Student: The target is a DUF739 family protein from Erysipelotrichales.

Target sequence: MSEKEQSSNRSKTNSRELEVEITRKGMTVREIARQMGITEQSFYNKLNNRTEFKASEIQILCDILGLSDMRLFFYKET

Starting minibinder: SEEVIIDESMIRYAARIGISEADLREIARLTYPDYLREVRRQAGSGNDAAIVRITYRGRNFNAFFFRKKGRLILQLHPA

Predicted structure:
Amino acid sequence: MSEKEQSSNRSKTNSRELEVEITRKGMTVREIARQMGITEQSFYNKLNNRTEFKASEIQILCDILGLSDMRLFFYKET
Amino acid sequence: SEEVIIDESMIRYAARIGISEADLREIARLTYPDYLREVRRQAGSGNDAAIVRITYRGRNFNAFFFRKKGRLILQLHPA
């Protein structure tokens, strides 16, 4: 079985855009974290790029926010 | 050998970053075995979403696989 190249590149969330989307949906971090099954602190750590959102968490969050693409979770800072 | 869905908005985005639809389908083919391995590793996660990292023609990408209504969808994002 062929191994694809192990990449050290971590996904990074565009925190400002995510906060905008949360506000547009009229939700709070408390409500979102509850729906995702994580603590508010865990959500803030992910929002601030201290830890990564898991792929499953990205999908759930996009479903909650009505986002059809995941580009804001794969943001490259310049 | 499951069909991987790549929607039109992804095809248009990829074209803007120099990745053709044919490239997207080749990337899907190359990363699908790793997707299956990652989902198996995640046993119990509940929705079979996974990120597979790949270098394609010297460029690093995140291949994000997820299911919607039973169909497996790929989105490609620069790493």

Tutor: Every structure and binding outcome here is a computed prediction, and none has been measured.

Student: The first trial is F66Y, on the binder's second strand. How does it fare?

Tutor: It is predicted to be neutral, so the starting design remains the baseline. Tyr66 lies against the target's Gln59 and Met70 just as Phe66 does, and the added hydroxyl finds no hydrogen bond across the interface. The binder's Gln75 picks up a contact with Met70, to no evident benefit.

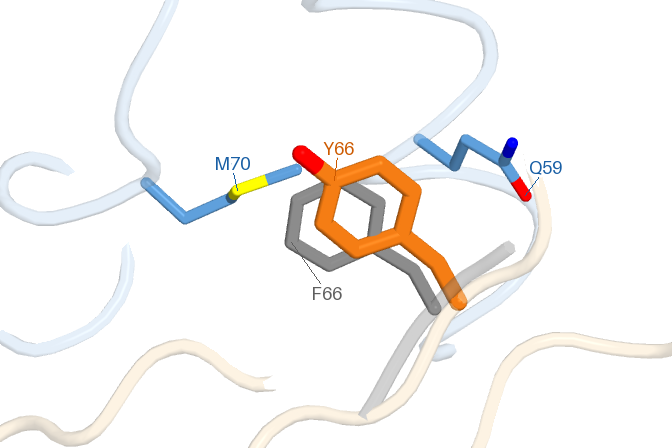
F66Y beside target Gln59 and Met70, with the old side chain in gray, the new one in orange and target residues in blue. Throughout, dashed lines are the polar contacts of just the one model drawn; the discussion ignores those that don't recur across predictions.

Student: What about Y13E, in the first helix, together with F66M?

Tutor: The pair ranks about level with the baseline and is not kept. Glu13 preserves the tyrosine's contact with target Arg71 and adds a salt bridge to it, while Met66 still touches target Gln59 and Met70. Other links appear too, including a salt bridge from binder Lys68 to target Asp63, so extra polar contacts need not improve a design.

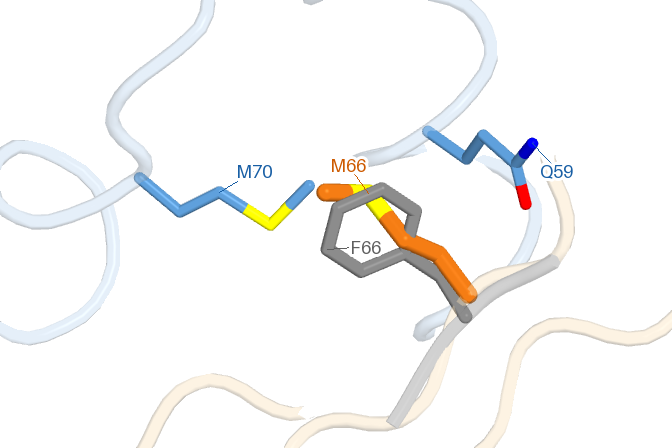
The F66M mutation, with target Gln59 and Met70.

Student: And F64Y, also on the second strand?

Tutor: That scores far below the baseline. Phe64 nestles among the target's Ala55, Ile58, Met70 and Phe74, whereas the tyrosine variant cannot be placed on the target with confidence. The likely reason is that this nonpolar pocket offers a hydroxyl neither room nor a partner to replace the water it gives up.

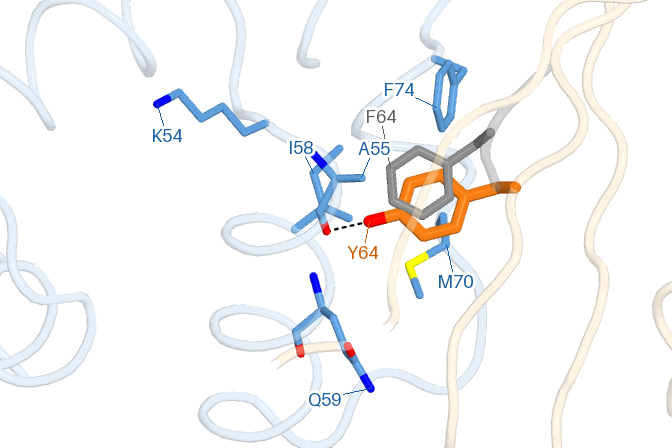
F64Y among target Lys54, Ala55, Ile58, Gln59, Met70 and Phe74.

Student: What does H77F do, on the third strand?

Tutor: It ranks far better and becomes the baseline. Both histidine and phenylalanine rest against target Met70, Arg71 and Phe74, but a wholly nonpolar ring probably suits that surface better. Elsewhere, binder Asn47 gains a hydrogen bond to the backbone of target Ser56, and the Lys68 salt bridge to Asp63 forms. Binder Arg53 loses its hydrogen bond to the backbone of target Asn9.

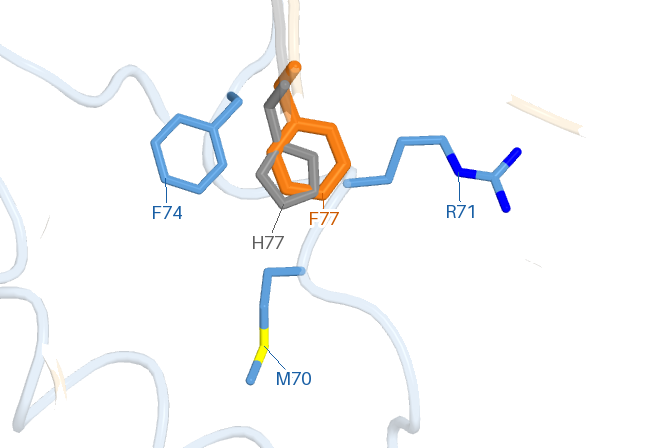
H77F next to target Met70, Arg71 and Phe74.

Student: With Phe77 in place, how do N62I and F64L do together?

Tutor: Predicted affinity is much lower. Ile62 still touches target Phe74, but cannot make the asparagine's hydrogen bond to the backbone of target Arg10. Leu64 keeps Met70 and Phe74 while losing Ala55 and Ile58, which suggests it underfills the pocket. The binder's Asn47 also lets go of Ser56. Either mutation, or both, could be responsible.

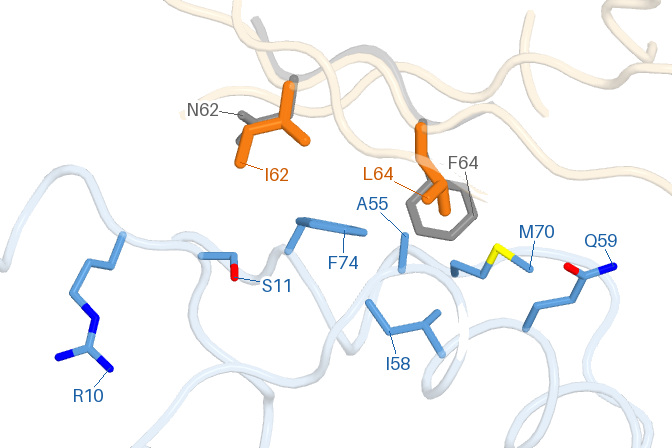
F64L and N62I, with target Arg10, Ser11, Ala55, Ile58, Gln59, Met70 and Phe74.

Student: Suppose the mutation is F77D.

Tutor: It is predicted to be strongly deleterious. The ring that covers target Met70, Arg71 and Phe74 is gone, and no reliable binding arrangement emerges. Aspartate might seem a natural partner for Arg71, but a short, charged side chain is probably costly to bury against the methionine and phenylalanine.

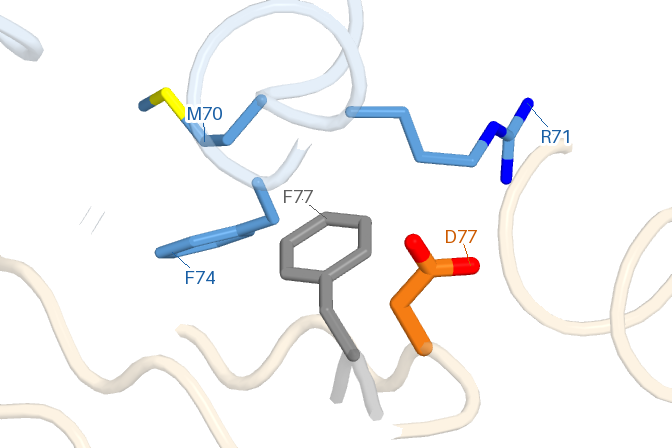
F77D near target Met70, Arg71 and Phe74.

Student: How about A49L, in the loop before the first strand?

Tutor: This variant ranks far worse. Ala49 sits against Ala55 on a target helix, and with leucine the modelled complex becomes uncertain. Two alanines in contact imply a close approach, so there may be no space for a larger side chain, even a nonpolar one.

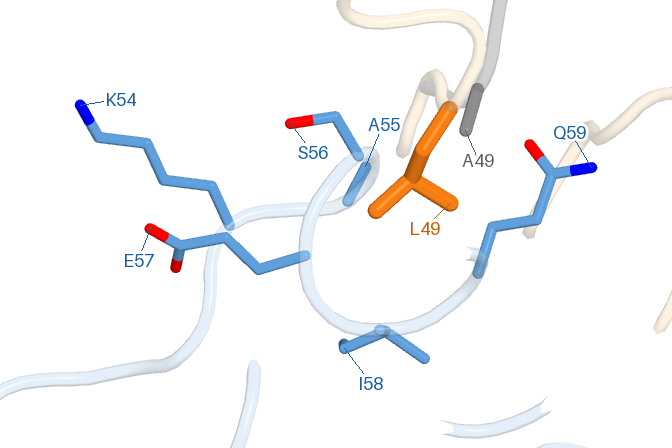
A49L laid onto the baseline's pose, with target Lys54, Ala55, Ser56, Glu57, Ile58 and Gln59.

Student: What happens with P78D, on the third strand?

Tutor: Predicted affinity is essentially unchanged, and the baseline stays. Pro78 only grazes target Lys76, and Asp78 only grazes Lys76 and Phe74, forming no salt bridge. Binder Arg53 regains its hydrogen bond to target Asn9 without lifting the design. Position 78 seems peripheral, although it is next to Phe77.

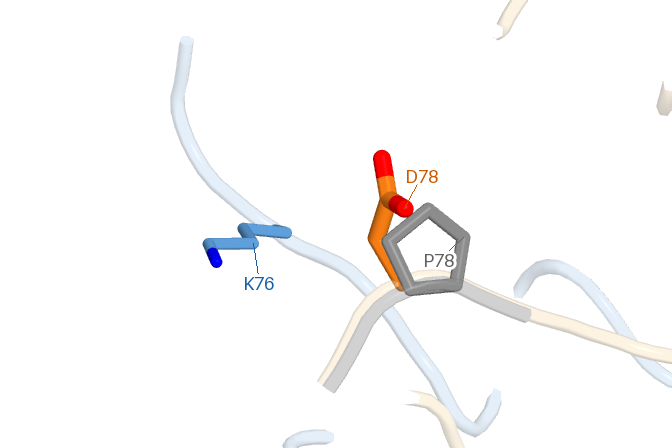
P78D beside target Lys76.

Student: And R53H, on the first strand?

Tutor: It scores about the same as the baseline and is set aside. Arg53 here just brushes target Lys4 and Arg10, while His53 leans on target Asn9. Trading one modest contact near the target's N-terminus for another appears to matter little.

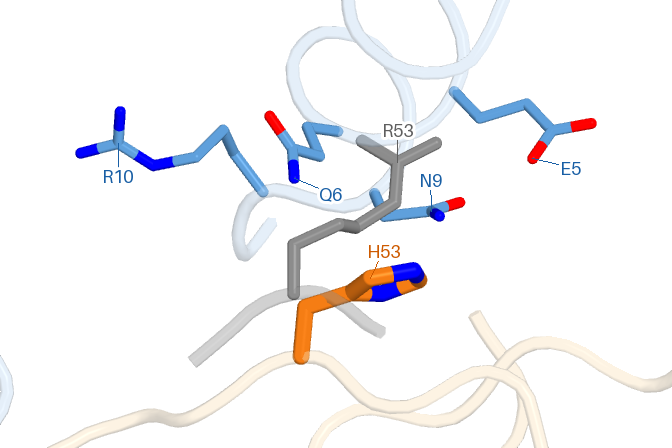
R53H with target Glu5, Gln6, Asn9 and Arg10.

Student: Where does F77V land?

Tutor: Far below the baseline. Valine still reaches target Arg71 and Phe74 but loses Met70, and a new contact between binder Gln75 and Met70 does not make up the difference. Being nonpolar is apparently not enough at position 77, where the side chain also needs the reach to span the patch.

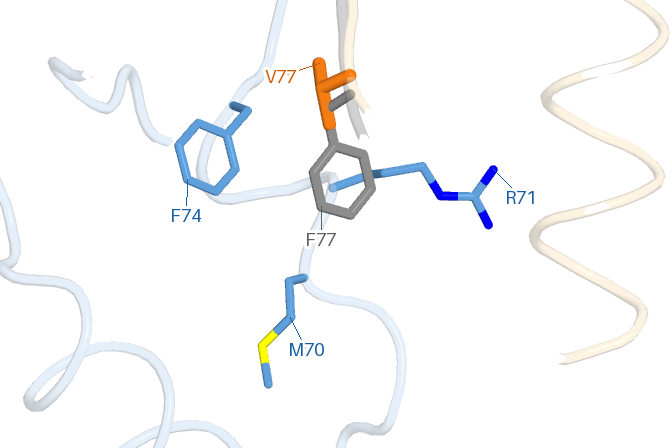
F77V against target Met70, Arg71 and Phe74.

Student: What about F77Y?

Tutor: It ranks worse. Tyr77 keeps the contacts with target Met70, Arg71 and Phe74 and adds a hydrogen bond to the Met70 backbone, while binder Asn47 loses its bond to Ser56. Perhaps the new bond does not repay the cost of stripping water from the hydroxyl.

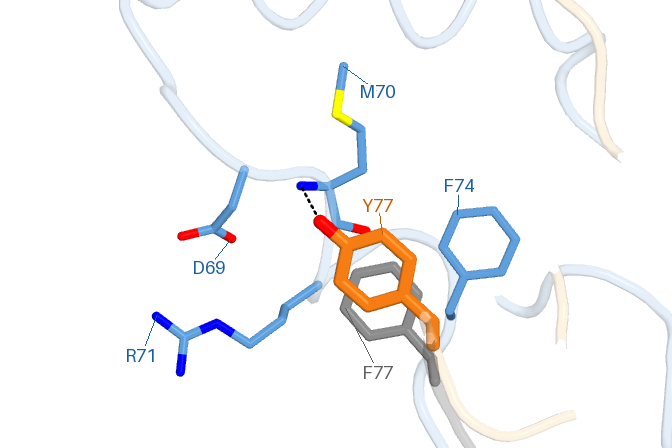
F77Y with target Asp69, Met70, Arg71 and Phe74.

Student: How does A49N compare with the baseline?

Tutor: Its predicted affinity is far lower. Asn49 retains the alanine's contact with target Ala55 and also touches and hydrogen-bonds to Gln59, but nearby binder Asn47 loses its bond to the backbone of target Ser56. As with leucine, the added bulk may keep this loop from settling against the helix.

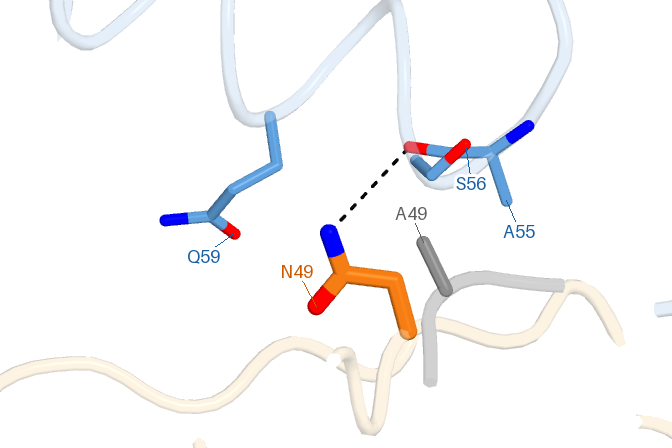
A49N beside target Ala55, Ser56 and Gln59.

Student: The next trial combines N62E with Q75L, on the third strand.

Tutor: The combination is predicted to be highly deleterious. In the baseline, Asn62 touches target Phe74 and bonds to the Arg10 backbone, and Gln75 bonds to the backbone of target Ser68 and Met70. The variant has no dependable placement. Leucine's side chain cannot hydrogen-bond, and glutamate brings a charge near Phe74, but their effects cannot be separated here.

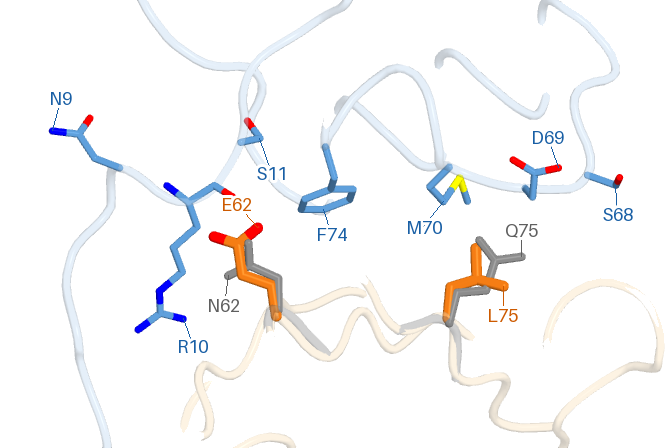
Q75L and N62E laid onto the baseline's pose, with target Asn9, Arg10, Ser11, Ser68, Asp69, Met70 and Phe74.

Student: What is the outcome for A49K?

Tutor: It scores far below the baseline. Where alanine fits against target Ala55, lysine leaves the binder without a convincing position. Nonpolar, polar and charged replacements have all done badly here, which points to size as the shared problem.

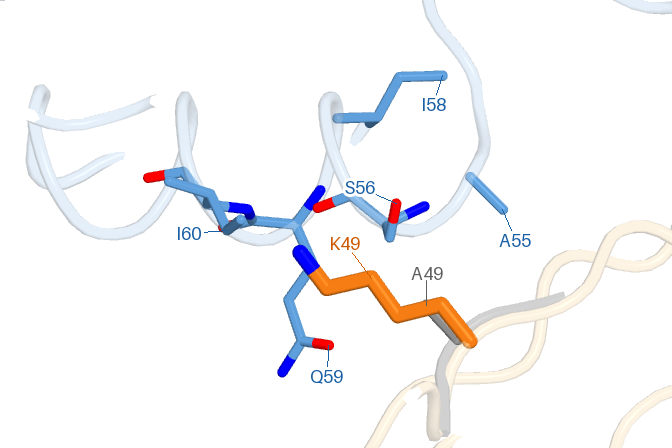
A49K laid onto the baseline's pose, with target Ala55, Ser56, Ile58, Gln59 and Ile60.

Student: How about D34L, in the second helix, along with F66M?

Tutor: This pair ranks better, and both mutations join Phe77 in the new baseline. Asp34's salt bridge to target Lys4 goes, and Leu34 has no lasting contact with the target. Met66 keeps target Met70 but leaves Gln59. Meanwhile, binder Arg53 gains a hydrogen bond to the backbone of target Asn9 and a salt bridge to Glu52.

Student: Which mutation accounts for that?

Tutor: Neither is tested alone, so neither gets the credit. The Arg53 links may help, but the contacts at the mutated positions don't explain the gain.

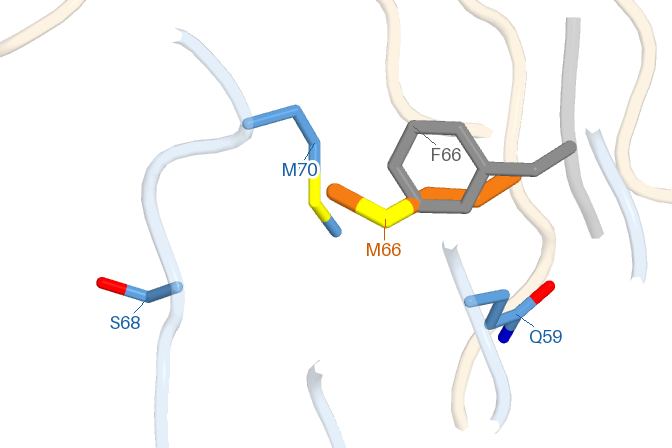
The F66M mutation, with target Gln59, Ser68 and Met70.

Student: What does F77Y do on this baseline?

Tutor: Once again, predicted affinity is lower. Tyrosine keeps the phenylalanine's contacts with target Met70, Arg71 and Phe74 and bonds to the Met70 backbone. This time nothing is lost elsewhere, which suggests that the hydroxyl itself is the drawback, more than the earlier loss at binder Asn47.

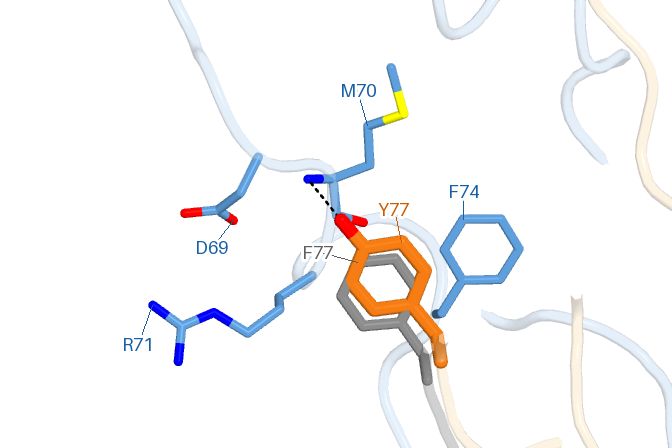
F77Y among target Asp69, Met70, Arg71 and Phe74.

Student: And Y13E paired with the loop mutation N47A?

Tutor: Together they score below the baseline. Glu13 again adds a salt bridge to target Arg71, and binder Ala79 gains a contact with target Asn9. Ala47, however, lacks the asparagine's hydrogen bond to the backbone of target Ser56 and hardly reaches that residue. That loss is a plausible cause, though this trial doesn't isolate it.

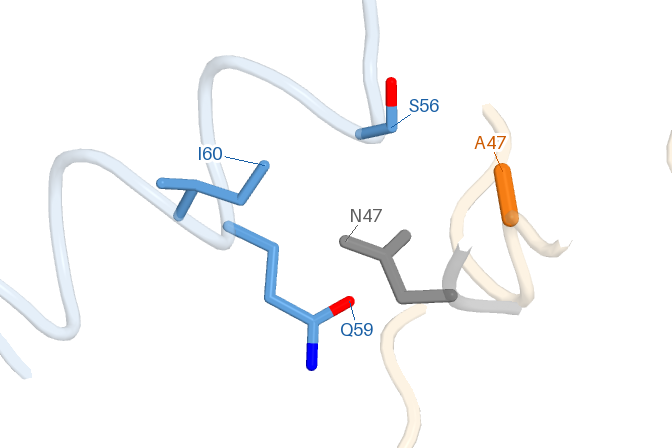
The N47A mutation, with target Ser56, Gln59 and Ile60.

Student: What comes of Q75N?

Tutor: It ranks much worse. Gln75 hydrogen-bonds to the backbone of target Ser68 and Met70, while Asn75 merely rests against Met70. The binder shifts, its Met66 meeting target Gln59 and its Arg53 losing the links to target Asn9 and Glu52. Asparagine has the same amide on a chain one carbon shorter, so reach is probably what matters.

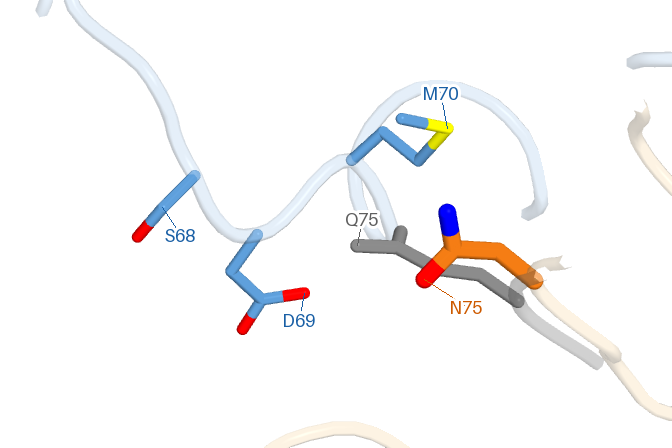
Q75N beside target Ser68, Asp69 and Met70.

Student: What about N62D with F77L?

Tutor: That pair is predicted to be strongly deleterious. The baseline's Asn62 touches target Phe74 and its Phe77 covers Met70, Arg71 and Phe74, but the variant yields no trustworthy complex. A new charge near Phe74 or the loss of the ring could each be the cause.

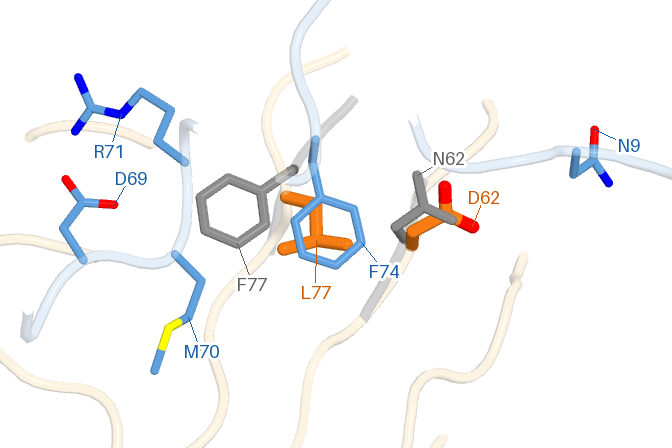
F77L and N62D laid onto the baseline's pose, with target Asn9, Asp69, Met70, Arg71 and Phe74.

Student: Which design is best overall?

Tutor: The one carrying D34L, F66M and H77F. It ranks far better than the start, and its interface is predicted with confidence.

Final sequence: SEEVIIDESMIRYAARIGISEADLREIARLTYPLYLREVRRQAGSGNDAAIVRITYRGRNFNAFFMRKKGRLILQLFPA

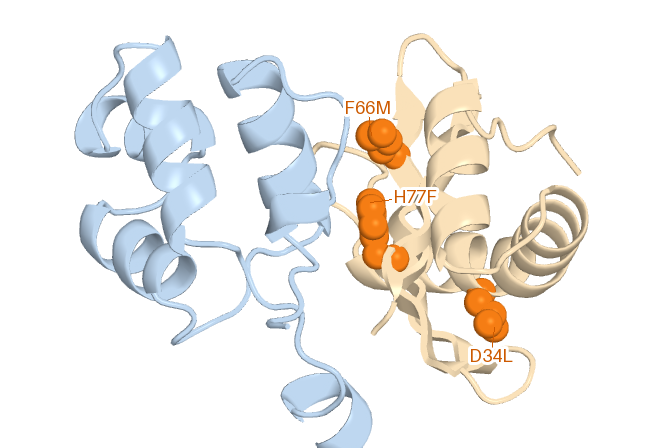
The final complex, with the target in pale blue, the binder in pale orange and the side chains that differ from the start as orange spheres.

Student: So what does this target want from a binder?

Tutor: The predictions favor nonpolar cover for the target's Ala55, Ile58, Met70 and Phe74. Phenylalanine does best at binder positions 64 and 77, with Ile51 and Met66 alongside. Position 66 is more forgiving, accepting phenylalanine, tyrosine or, in paired mutations, methionine.

Around that core, they favor a small alanine at binder position 49 and a glutamine at 75, long enough to bond to the target's backbone. Asn47 and Asn62 look worth keeping, though each is changed only alongside another mutation. Positions 53 and 78 tolerate the substitutions tried.

They disfavor a hydroxyl on either core ring, a small or charged side chain at 77, extra bulk at 49 and a shorter amide at 75. Added hydrogen bonds and salt bridges bring no dependable gain, so a close nonpolar fit appears to come first.